Target: iron chaperone from Lactobacillaceae, possibly one domain of the full protein: MKKNIEINNYINNLEEVSDQELAKHVRKIFFDNLPDDCEEKISYQMPGYYLNGPVIYFAIAAKHVGIYPTPAGVEAAVDQGLLDGYKYSKGAIQIPKNDPQFDSLIVKIIKLRVAQKIEE

Starting binder, an antibody Fv with a heavy chain (HC) and a light chain (LC): VH: QVQLVQSGAEVKKPGASVKVSCKASGYTFRSLFIHWVRQAPGQGLEWMGTIVVKVDLTNYAQKFQGRVSMTRDTSTSTVYMELSSLRYEDTAVYYCARQVYILDRSINGLLKIVMPYWGQGTLVTVSS VL: QSVLTQPASVSGSPGQSITISCTGTSSDVGRLDYVSWYQQHPGKAPKLMIYEVSKRPSGVSSRFSGSKSGNTASLTISGLQAEDEADYYCFSRLGAGQRVFGGGTKLTVL

This is the structural model for those sequences.
């Protein structure tokens, strides 16, 4: 997957250096787990990832990372019991920055969402 | 079309383990999401757990936690269910069944077709 | 598993309609939005009849319908036929990745 400078600009515009480092970390997780032919671009003022339509987005918030795998992605994560104890809505999941399962939860959400897109 | 083919019948002694295989066969392979379900003679269906193959994500029924292990071999589209410390009451037919997710853009959501495809079943007899 | 309660048996005559209930016994079971129903003839694997409360998979007769009210899901079979004689199970999600079958209902066609 080709890195897009627009996401570099998003990261560099985050106020806290710790948030810049966190965004780089999440971006690497996305890069390592999304198909090579995904397109990385800014959409809705946040990093977005596309493969014949939207796949997943992330955004850095004050106390959490927002993961936006579309409503279908949230429904699959709920069905698998991944979101017990986490705040979520129709299309959004909140993962606390200090969550002990931070990396593994994001990876599982990405893999579930990618499986849906491949079956499309 | 997708078919689920299970390994053959087994006879085991109390205290042993059994490992049942379930191979998805056909020309279309998608993400495998497999339930394991058992049925003792003359009794109802009992859910044992699930595995999502590409994610290696498992959920085990509380009753079987600690005795059941579900694993996969993605290269052969095969899943395995292993039940340890077998007892006489573990005598049953063991089924694998596939769940299907379908994206439904008309409702902006996910259809969850729960177990439309079933394996033929594997009889496991626990006998001394 | 007793958290989904079904009647042990129901009966009806050819041409009649019958309803099989599936009732949750706790707040966790109140998530009957994902209830599915299975028909099982003796010696055979279960067959999916209804998913997500009321949806029929391709190839299932329109005589089978599903509904939900409160914590009770229902399977209705209209125009009862001899081949409908079987065991019927409801299945639902409990949260935390847990799932459960109802105890099963034997349908006898008189």
């Amino acid at each position: 997957m080709k890195k897009n400078i627009e996401i570099n600009n998003y990261i560099n515009n985050l106020e806290e250096v710790s948030d810049q480092e966190l965004a780089k970390h999440v971006r690497k997780i996305f890069f390592d787990n999304l198909p090579d032919d995904c397109e990385e671009k800014i959409s809705y003022q946040m990093p977005g990832y596309y493969l014949n339509g939207p796949v997943i987005y992330f955004a850095i918030a004050a106390k959490h990372v927002g993961i936006y795998p579309t409503p279908a992605g949230v429904e699959a994560a709920v069905d698998q019991g991944l979101l017990d104890g986490y705040k979520y809505s129709k299309g959004a999941i909140q993962i606390p920055k200090n969550d002990p399962q931070f990396d593994s939860l994001i990876v599982k959400i990405i893999k579930l969402r990618v499986a849906q897109k491949i079956e499309e | 079309q997708v078919q689920l083919v299970q390994s053959g019948a087994e006879v085991k002694k109390p205290g042993a383990s059994v490992k049942v295989s379930c191979k998805a066969s056909g020309y279309t392979f998608r993400s495998l999401f497999i339930h394991w379900v058992r049925q003792a003679p003359g009794q109802g269906l009992e859910w044992m757990g699930t595995i999502v193959v590409k994610v290696d994500l498992t959920n085990y029924a509380q009753k079987f936690q600690g005795r059941v292990s579900m694993t996969r071999d993605t290269s052969t589209s095969t899943v395995y269910m292993e039940l340890s410390s077998l007892r006489y009451e573990d005598t049953a037919v063991y089924y694998c069944a596939r769940q299907v997710y379908i994206l439904d853009r008309s409702i902006n959501g996910l259809l969850k077709i729960v177990m439309p495809y079933w394996g033929q079943g594997t009889l496991v007899t626990v006998s001394s | 598993q007793s958290v989904l309660t079904q009647p042990a048996s129901v009966s009806g005559s050819p041409g009649q309609s019958i309803t099989i209930s599936c009732t949750g016994t706790s707040s966790d079971v109140g998530r009957l939005d994902y209830v599915s129903w299975y028909q099982q003839h003796p010696g055979k694997a279960p067959k999916l009849m209804i998913y997500e409360v009321s949806k029929r998979p391709s190839g299932v007769s329109s005589r089978f319908s599903g509904s939900k009210s409160g914590n009770t899901a229902s399977l209705t079979i209209s125009g009862l036929q001899a081949e409908d004689e079987a065991d019927y199970y409801c299945f639902s999600r409990l949260g935390a990745g847990q799932r459960v079958f109802g105890g099963g209902t034997k349908l006898t066609v008189l």

Residues were numbered sequentially along each chain. The structures and every effect described here came from computation; nothing was measured in a laboratory, and whether any of these designs really binds is unknown.

The modelled site on the target was formed mainly by two helical stretches, one from A72 to Q80 and the other from K108 to E119, with loop residues G81, L82, D84 and E120 at the edges. It combined a greasy strip (A72, A76, L112, V114, A115, I118) with several acids (E75, D79, D84, E119, E120) and two lysines, K108 and K111. In the starting model, HC V55 and L57 lay against the second helix and the Q80–L82 turn, HC Y101 reached A76, D79 and Q80, and three basic side chains faced acids: HC K112 at E75, and LC R93 and R99 at D79.

## Round 1: HC S31G + HC D56N

Predicted binding was far weaker with this pair, so neither change was kept. HC S31, in CDR-H1, had made a hydrogen bond through its backbone to the target's E119. HC D56, in CDR-H2, had no lasting contact with the target. After the changes, neither residue was placed with confidence. Glycine still has a backbone, so the old contact alone does not explain the loss, and the pair leaves the blame unassigned.

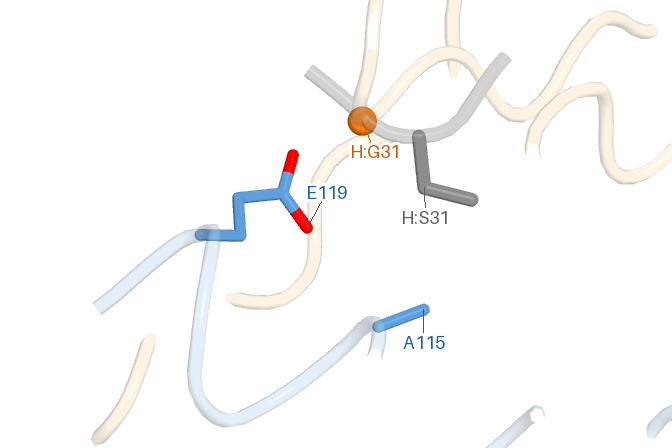
HC S31G in CDR-H1, with the old side chain in gray, the new one in orange and the target's A115 and E119 in blue. These views use one predicted model apiece and draw its polar contacts as dashes; the text follows the consensus of the predictions, so the two can differ.

## Round 2: HC K54L + LC R99F

The calculation strongly favored this pair, and both changes were carried forward. HC K54, in CDR-H2, had touched nothing consistently; L54 lay against the target's A115. LC R99, in CDR-L3, had paired its charge with D79 and hydrogen-bonded to that residue's backbone, whereas F99 kept only a packing contact there. The whole pose also shifted, bringing HC F33 onto A115 and HC V52 onto L112. A likely contributor was the swap of a charged side chain for a greasy one beside a greasy strip, though the two changes were not separated.

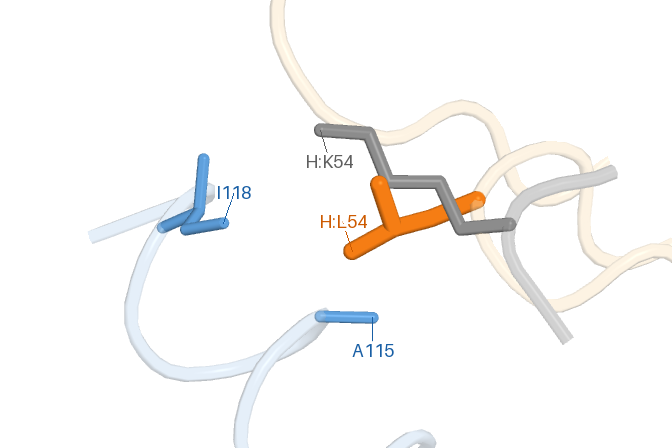
HC K54L in CDR-H2, shown with the target's A115 and I118.

## Round 3: HC L54F + HC L57F

Much weaker binding was predicted, and the best design so far stayed as it was. Both residues sit in CDR-H2. F54 held A115 and added I118, so that position lost no contact. L57 had rested against the target's Q80, L82 and L112; F57 gave up all three and met K108 instead. The bulkier ring at 57 may have fitted poorly in the space leucine had filled, but the changes were tested only together.

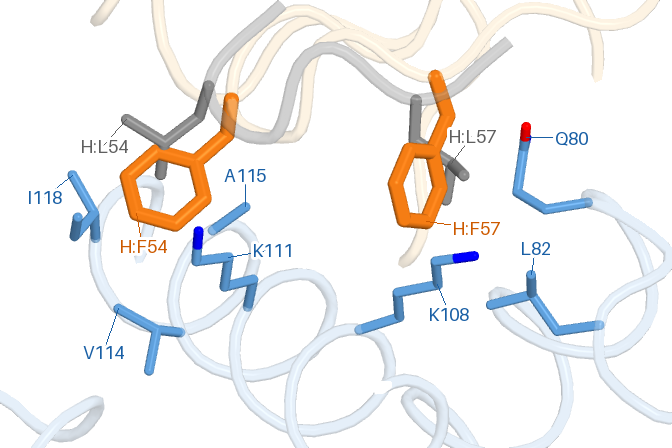
HC L54F and HC L57F, shown with the target's Q80, L82, K108, K111, V114, A115 and I118.

## Round 4: HC L32S + HC L103R

This pair gave stronger predicted binding and became part of the best design so far. HC L32, in CDR-H1, had no lasting contact, and neither did S32. HC L103, in CDR-H3, had lain against the target's E120; R103 stayed there and added a salt bridge, despite sitting near the like-charged K117. Nearby, HC S31 gained a hydrogen bond to E119 and HC T28 reached I118. Opposite charges at 103 and E120 offer a plausible reason, although the contribution of L32S remained unknown.

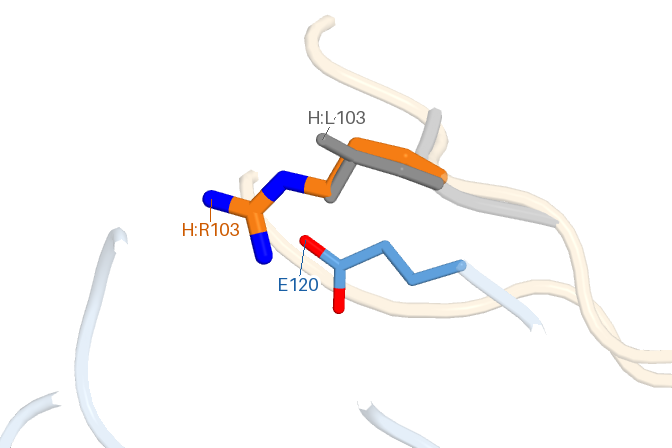
HC L103R in CDR-H3, shown with the target's E120.

## Round 5: HC L54Y + LC F99R

Predicted binding was stronger again, and both changes were kept. L54 had covered the target's V114 and A115; Y54 covered those and extended to K111 and I118. In the light chain, R99 restored the salt bridge to D79 and the hydrogen bond to its backbone. HC N59 meanwhile moved its hydrogen bonding from D79 to Q80. The larger side chain at 54 probably helped by covering more of the helix, but arginine returned in the same round, so the gain could not be divided.

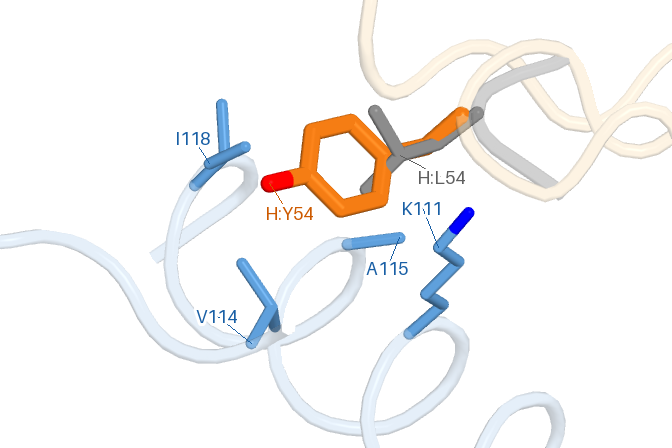
HC L54Y in CDR-H2, shown with the target's K111, V114, A115 and I118.

## Round 6: HC S31A + LC A96S

The calculation disfavored this pair, and it was dropped. By this stage HC S31 touched the target's A115, I118 and E119 and hydrogen-bonded to E119. A31 kept I118 and E119 but lost the hydrogen bond and A115. LC A96, in CDR-L3, had bonded to D84 through its backbone; S96 made only faint contact with G81 and D84. Each change cost a polar contact, which may account for the decline without showing which mattered more.

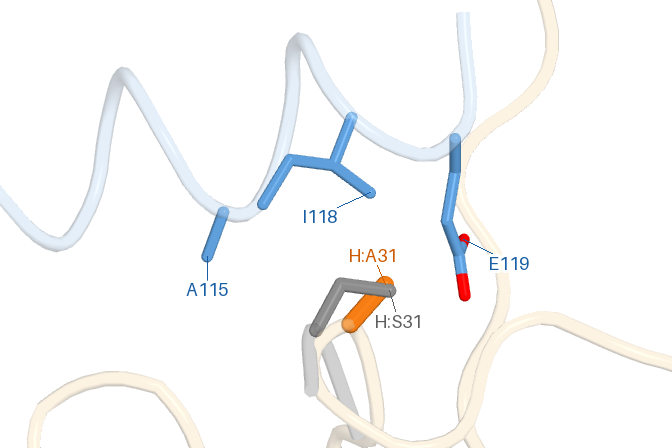
HC S31A in CDR-H1, shown with the target's A115, I118 and E119.

## Round 7: HC I107T + LC R99F

Predicted binding was essentially unchanged, and the best design so far was retained. HC 107, in CDR-H3, had no lasting contact as either isoleucine or threonine. LC F99 again exchanged the salt bridge and hydrogen bond at the target's D79 for packing. HC N59 shifted from hydrogen-bonding Q80 to packing on it and bonding to the backbone of D79. Phenylalanine's contact with D79 may have roughly made up for the lost charge pairing, unless a shift at 107 masked a difference.

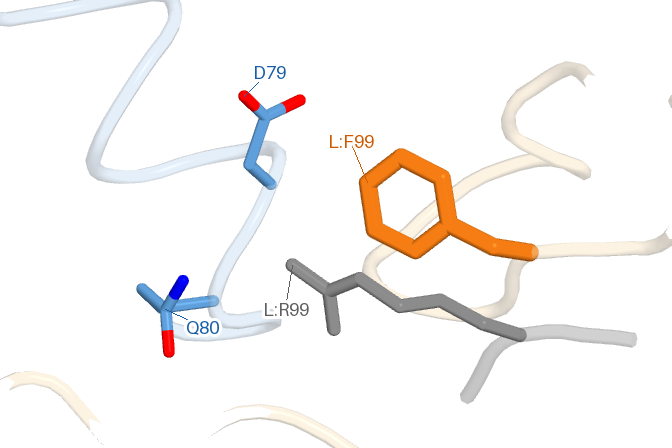
LC R99F in CDR-L3, shown with the target's D79 and Q80.

## Round 8: LC Y34L + LC R93E

Far weaker binding was predicted, and neither change was kept. LC Y34, in CDR-L1, had lain against the target's E75, a contact L34 did not make. LC R93, in CDR-L3, had formed salt bridges with both E75 and D79; E93 put a negative charge beside those two acids. Repulsion between like charges is the likeliest reason, with the lost tyrosine contact as a possible addition.

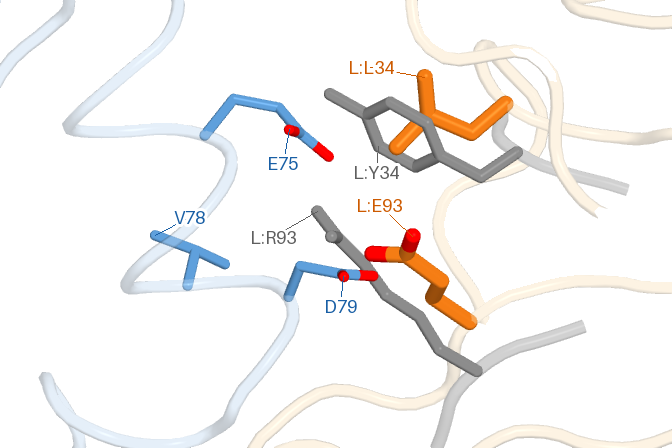
LC Y34L and LC R93E, shown with the target's E75, V78 and D79.

## Round 9: HC Y101R + HC K112F

This pair was strongly disfavored by the calculation and went no further. Both positions are in CDR-H3. HC Y101 had rested on the target's Q116, while R101 made only a passing contact with E119. K112 had held E75 and D79 through salt bridges, and F112 held nothing consistently. Contacts from HC S31 to E119 and from HC F33 to A115 disappeared as well. Losing a positive charge opposite two acids probably hurt, but Y101R may have done equal harm.

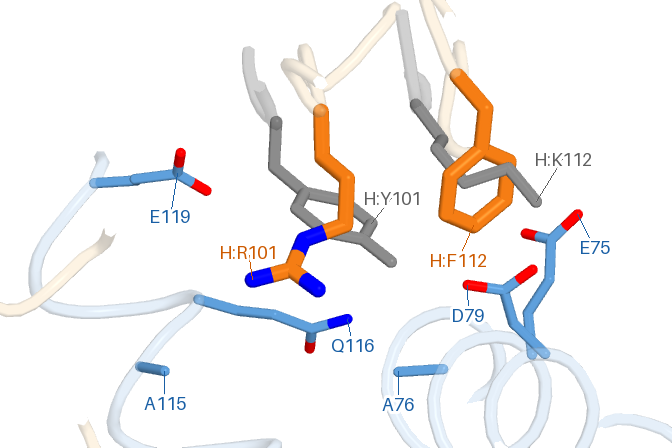
HC Y101R and HC K112F, shown with the target's E75, A76, D79, A115, Q116 and E119.

## Round 10: HC F33W + LC R93K

Predicted binding fell sharply, and the pair was rejected. HC F33, in CDR-H1, had lain against the target's L112 and A115; W33 kept L112 but traded A115 for A76 and Q80. LC K93 preserved both salt bridges, to E75 and D79. HC N59 lost its hydrogen bonds to Q80, and HC T28 lost I118. Because the charge pairing at 93 survived, tryptophan's extra bulk is a reasonable suspect, though not a proven one.

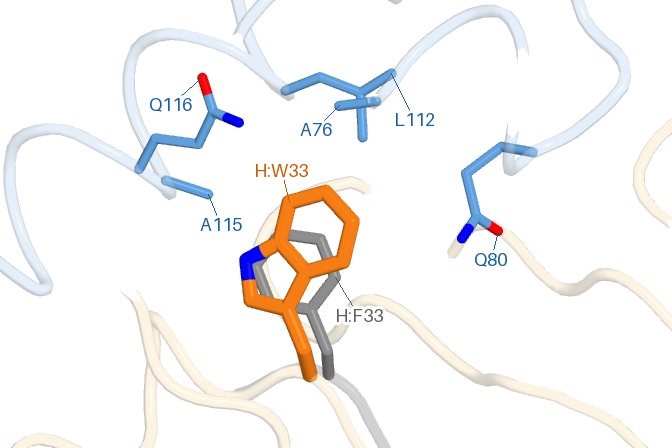
HC F33W in CDR-H1, shown with the target's A76, Q80, L112, A115 and Q116.

## Round 11: HC T28L + LC R93Q

Weaker binding was predicted, and the best design so far did not change. HC 28, in CDR-H1, touched the target's I118 as either threonine or leucine. LC Q93 still lay against D79 but lost the salt bridges to D79 and E75. Glutamine carries no charge, which probably explains at least part of the drop.

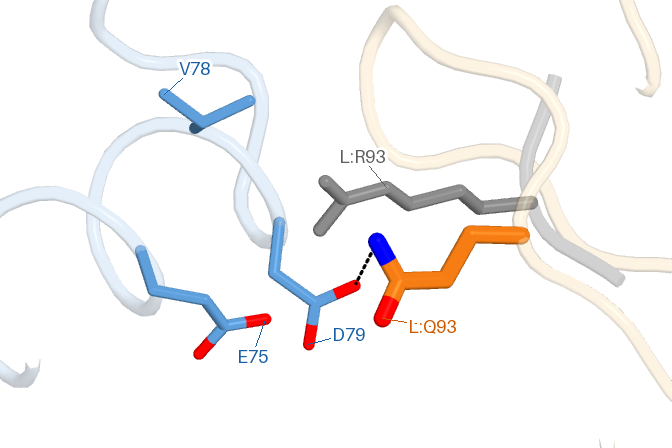
LC R93Q in CDR-L3, shown with the target's E75, V78 and D79.

## Round 12: HC Y27F + HC L110H

The calculation disfavored this pair too, and neither change was adopted. HC Y27, in CDR-H1, had only grazed the target's E119, and F27 made no lasting contact. HC L110, in CDR-H3, had covered A72, Q116 and E120; H110 gained a hydrogen bond to E120 but left A72 and Q116. The more polar side chain may have suited this partly greasy spot less well than leucine.

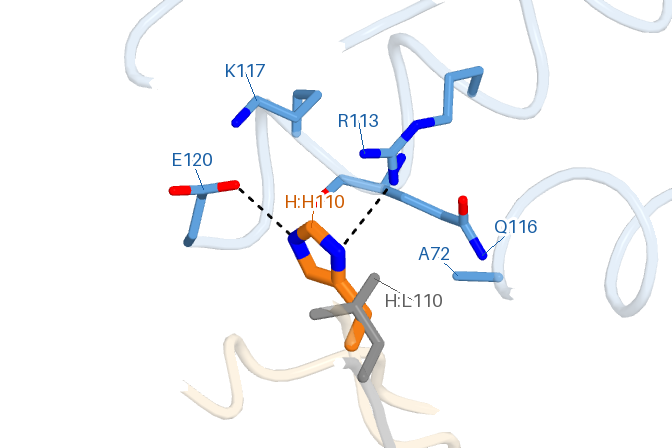
HC L110H in CDR-H3, shown with the target's A72, R113, Q116, K117 and E120.

## Round 13: HC Y101G + LC G97D

Much weaker binding was predicted, and both changes were discarded. HC Y101 had lain against the target's Q116, and G101 had no side chain with which to do so. LC G97, in CDR-L3, had lightly touched D79, Q80 and G81; D97 introduced an acid near D79. Neither new residue was placed confidently. Lost aromatic contact and added negative charge are both plausible causes.

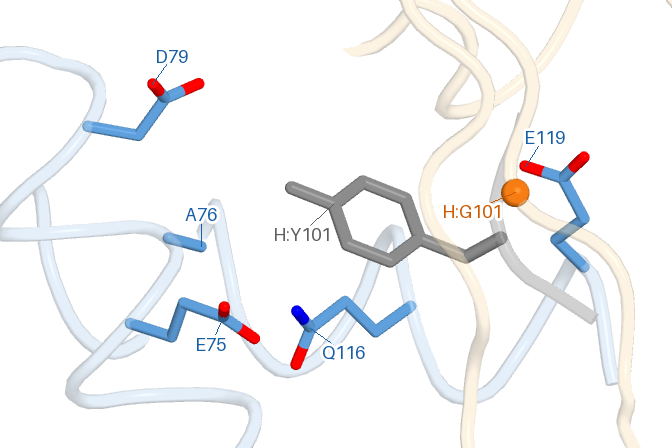
HC Y101G in CDR-H3, shown with the target's E75, A76, D79, Q116 and E119.

## Round 14: HC S31K + LC A96N

Predicted binding was again far weaker, and the pair was not kept. K31 still touched the target's E119 but lost the serine's hydrogen bond and its contacts with A115 and I118; no salt bridge formed. LC N96 lost the backbone hydrogen bond to D84. HC F33 also came away from L112 and A115. Lysine's size and charge may have suited the greasy side of this spot poorly, with N96 a possible second cause.

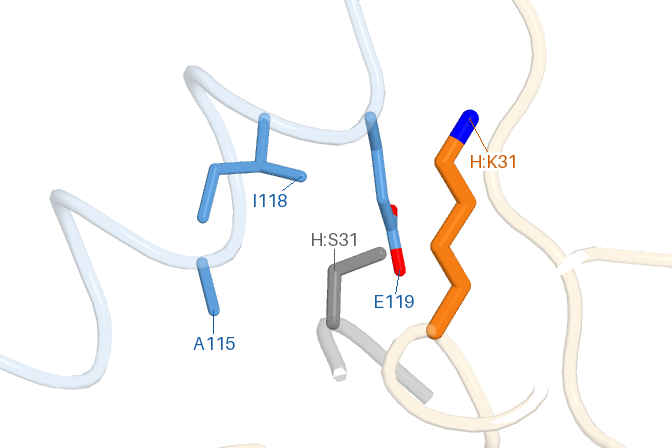
HC S31K in CDR-H1, shown with the target's A115, I118 and E119.

## Overall best design

The best design overall was the one reached in round 5, with much stronger predicted binding than the starting binder. It differed from the start by HC L32S + HC K54Y + HC L103R; LC 99 was arginine again.

Final binder: VH: QVQLVQSGAEVKKPGASVKVSCKASGYTFRSSFIHWVRQAPGQGLEWMGTIVVYVDLTNYAQKFQGRVSMTRDTSTSTVYMELSSLRYEDTAVYYCARQVYIRDRSINGLLKIVMPYWGQGTLVTVSS VL: QSVLTQPASVSGSPGQSITISCTGTSSDVGRLDYVSWYQQHPGKAPKLMIYEVSKRPSGVSSRFSGSKSGNTASLTISGLQAEDEADYYCFSRLGAGQRVFGGGTKLTVL

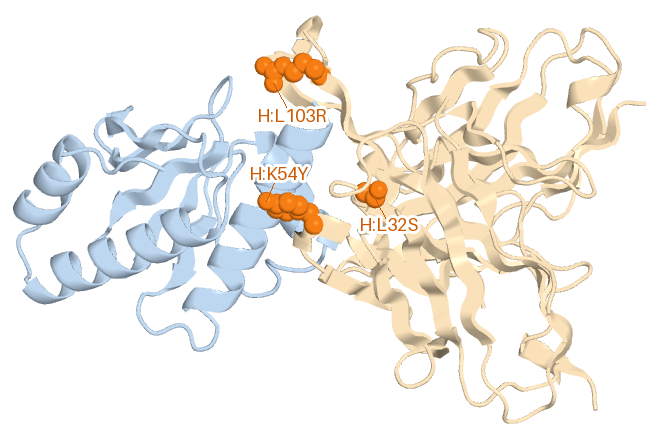
The whole final complex, with the target in pale blue, the binder in pale orange and the side chains that differ from the start as orange spheres.

## What this target wants from a binder

The predictions favored a greasy and aromatic heavy-chain surface against the second helix, ringed by positive charges facing the acids. At HC 54, leucine and then tyrosine accompanied gains, which suggests a sizeable, largely nonpolar side chain over A115 and its neighbors. HC F33 and L57 were best left alone, since the pairs containing larger rings there fared badly. HC L110 and Y101 also looked worth keeping for their contacts around Q116.

For charge, the predictions favored arginine at LC 93, facing E75 and D79. Glutamate, lysine and glutamine all came with losses, and since lysine kept the salt bridges, charge may not be the whole story. HC K112 appeared to serve the same acids, and HC R103 suited E120. LC 99 was more forgiving, with arginine and phenylalanine both appearing in favored designs.

Small residues mattered too. Serine at HC 31 outdid glycine, alanine and lysine, and alanine at LC 96 outdid serine and asparagine, although S31A and S31K were tested alongside those very changes at 96. The clearest thing to avoid was added negative charge near E75 and D79. Nearly all these lessons rest on paired changes, so they are best read as leads for single-change tests.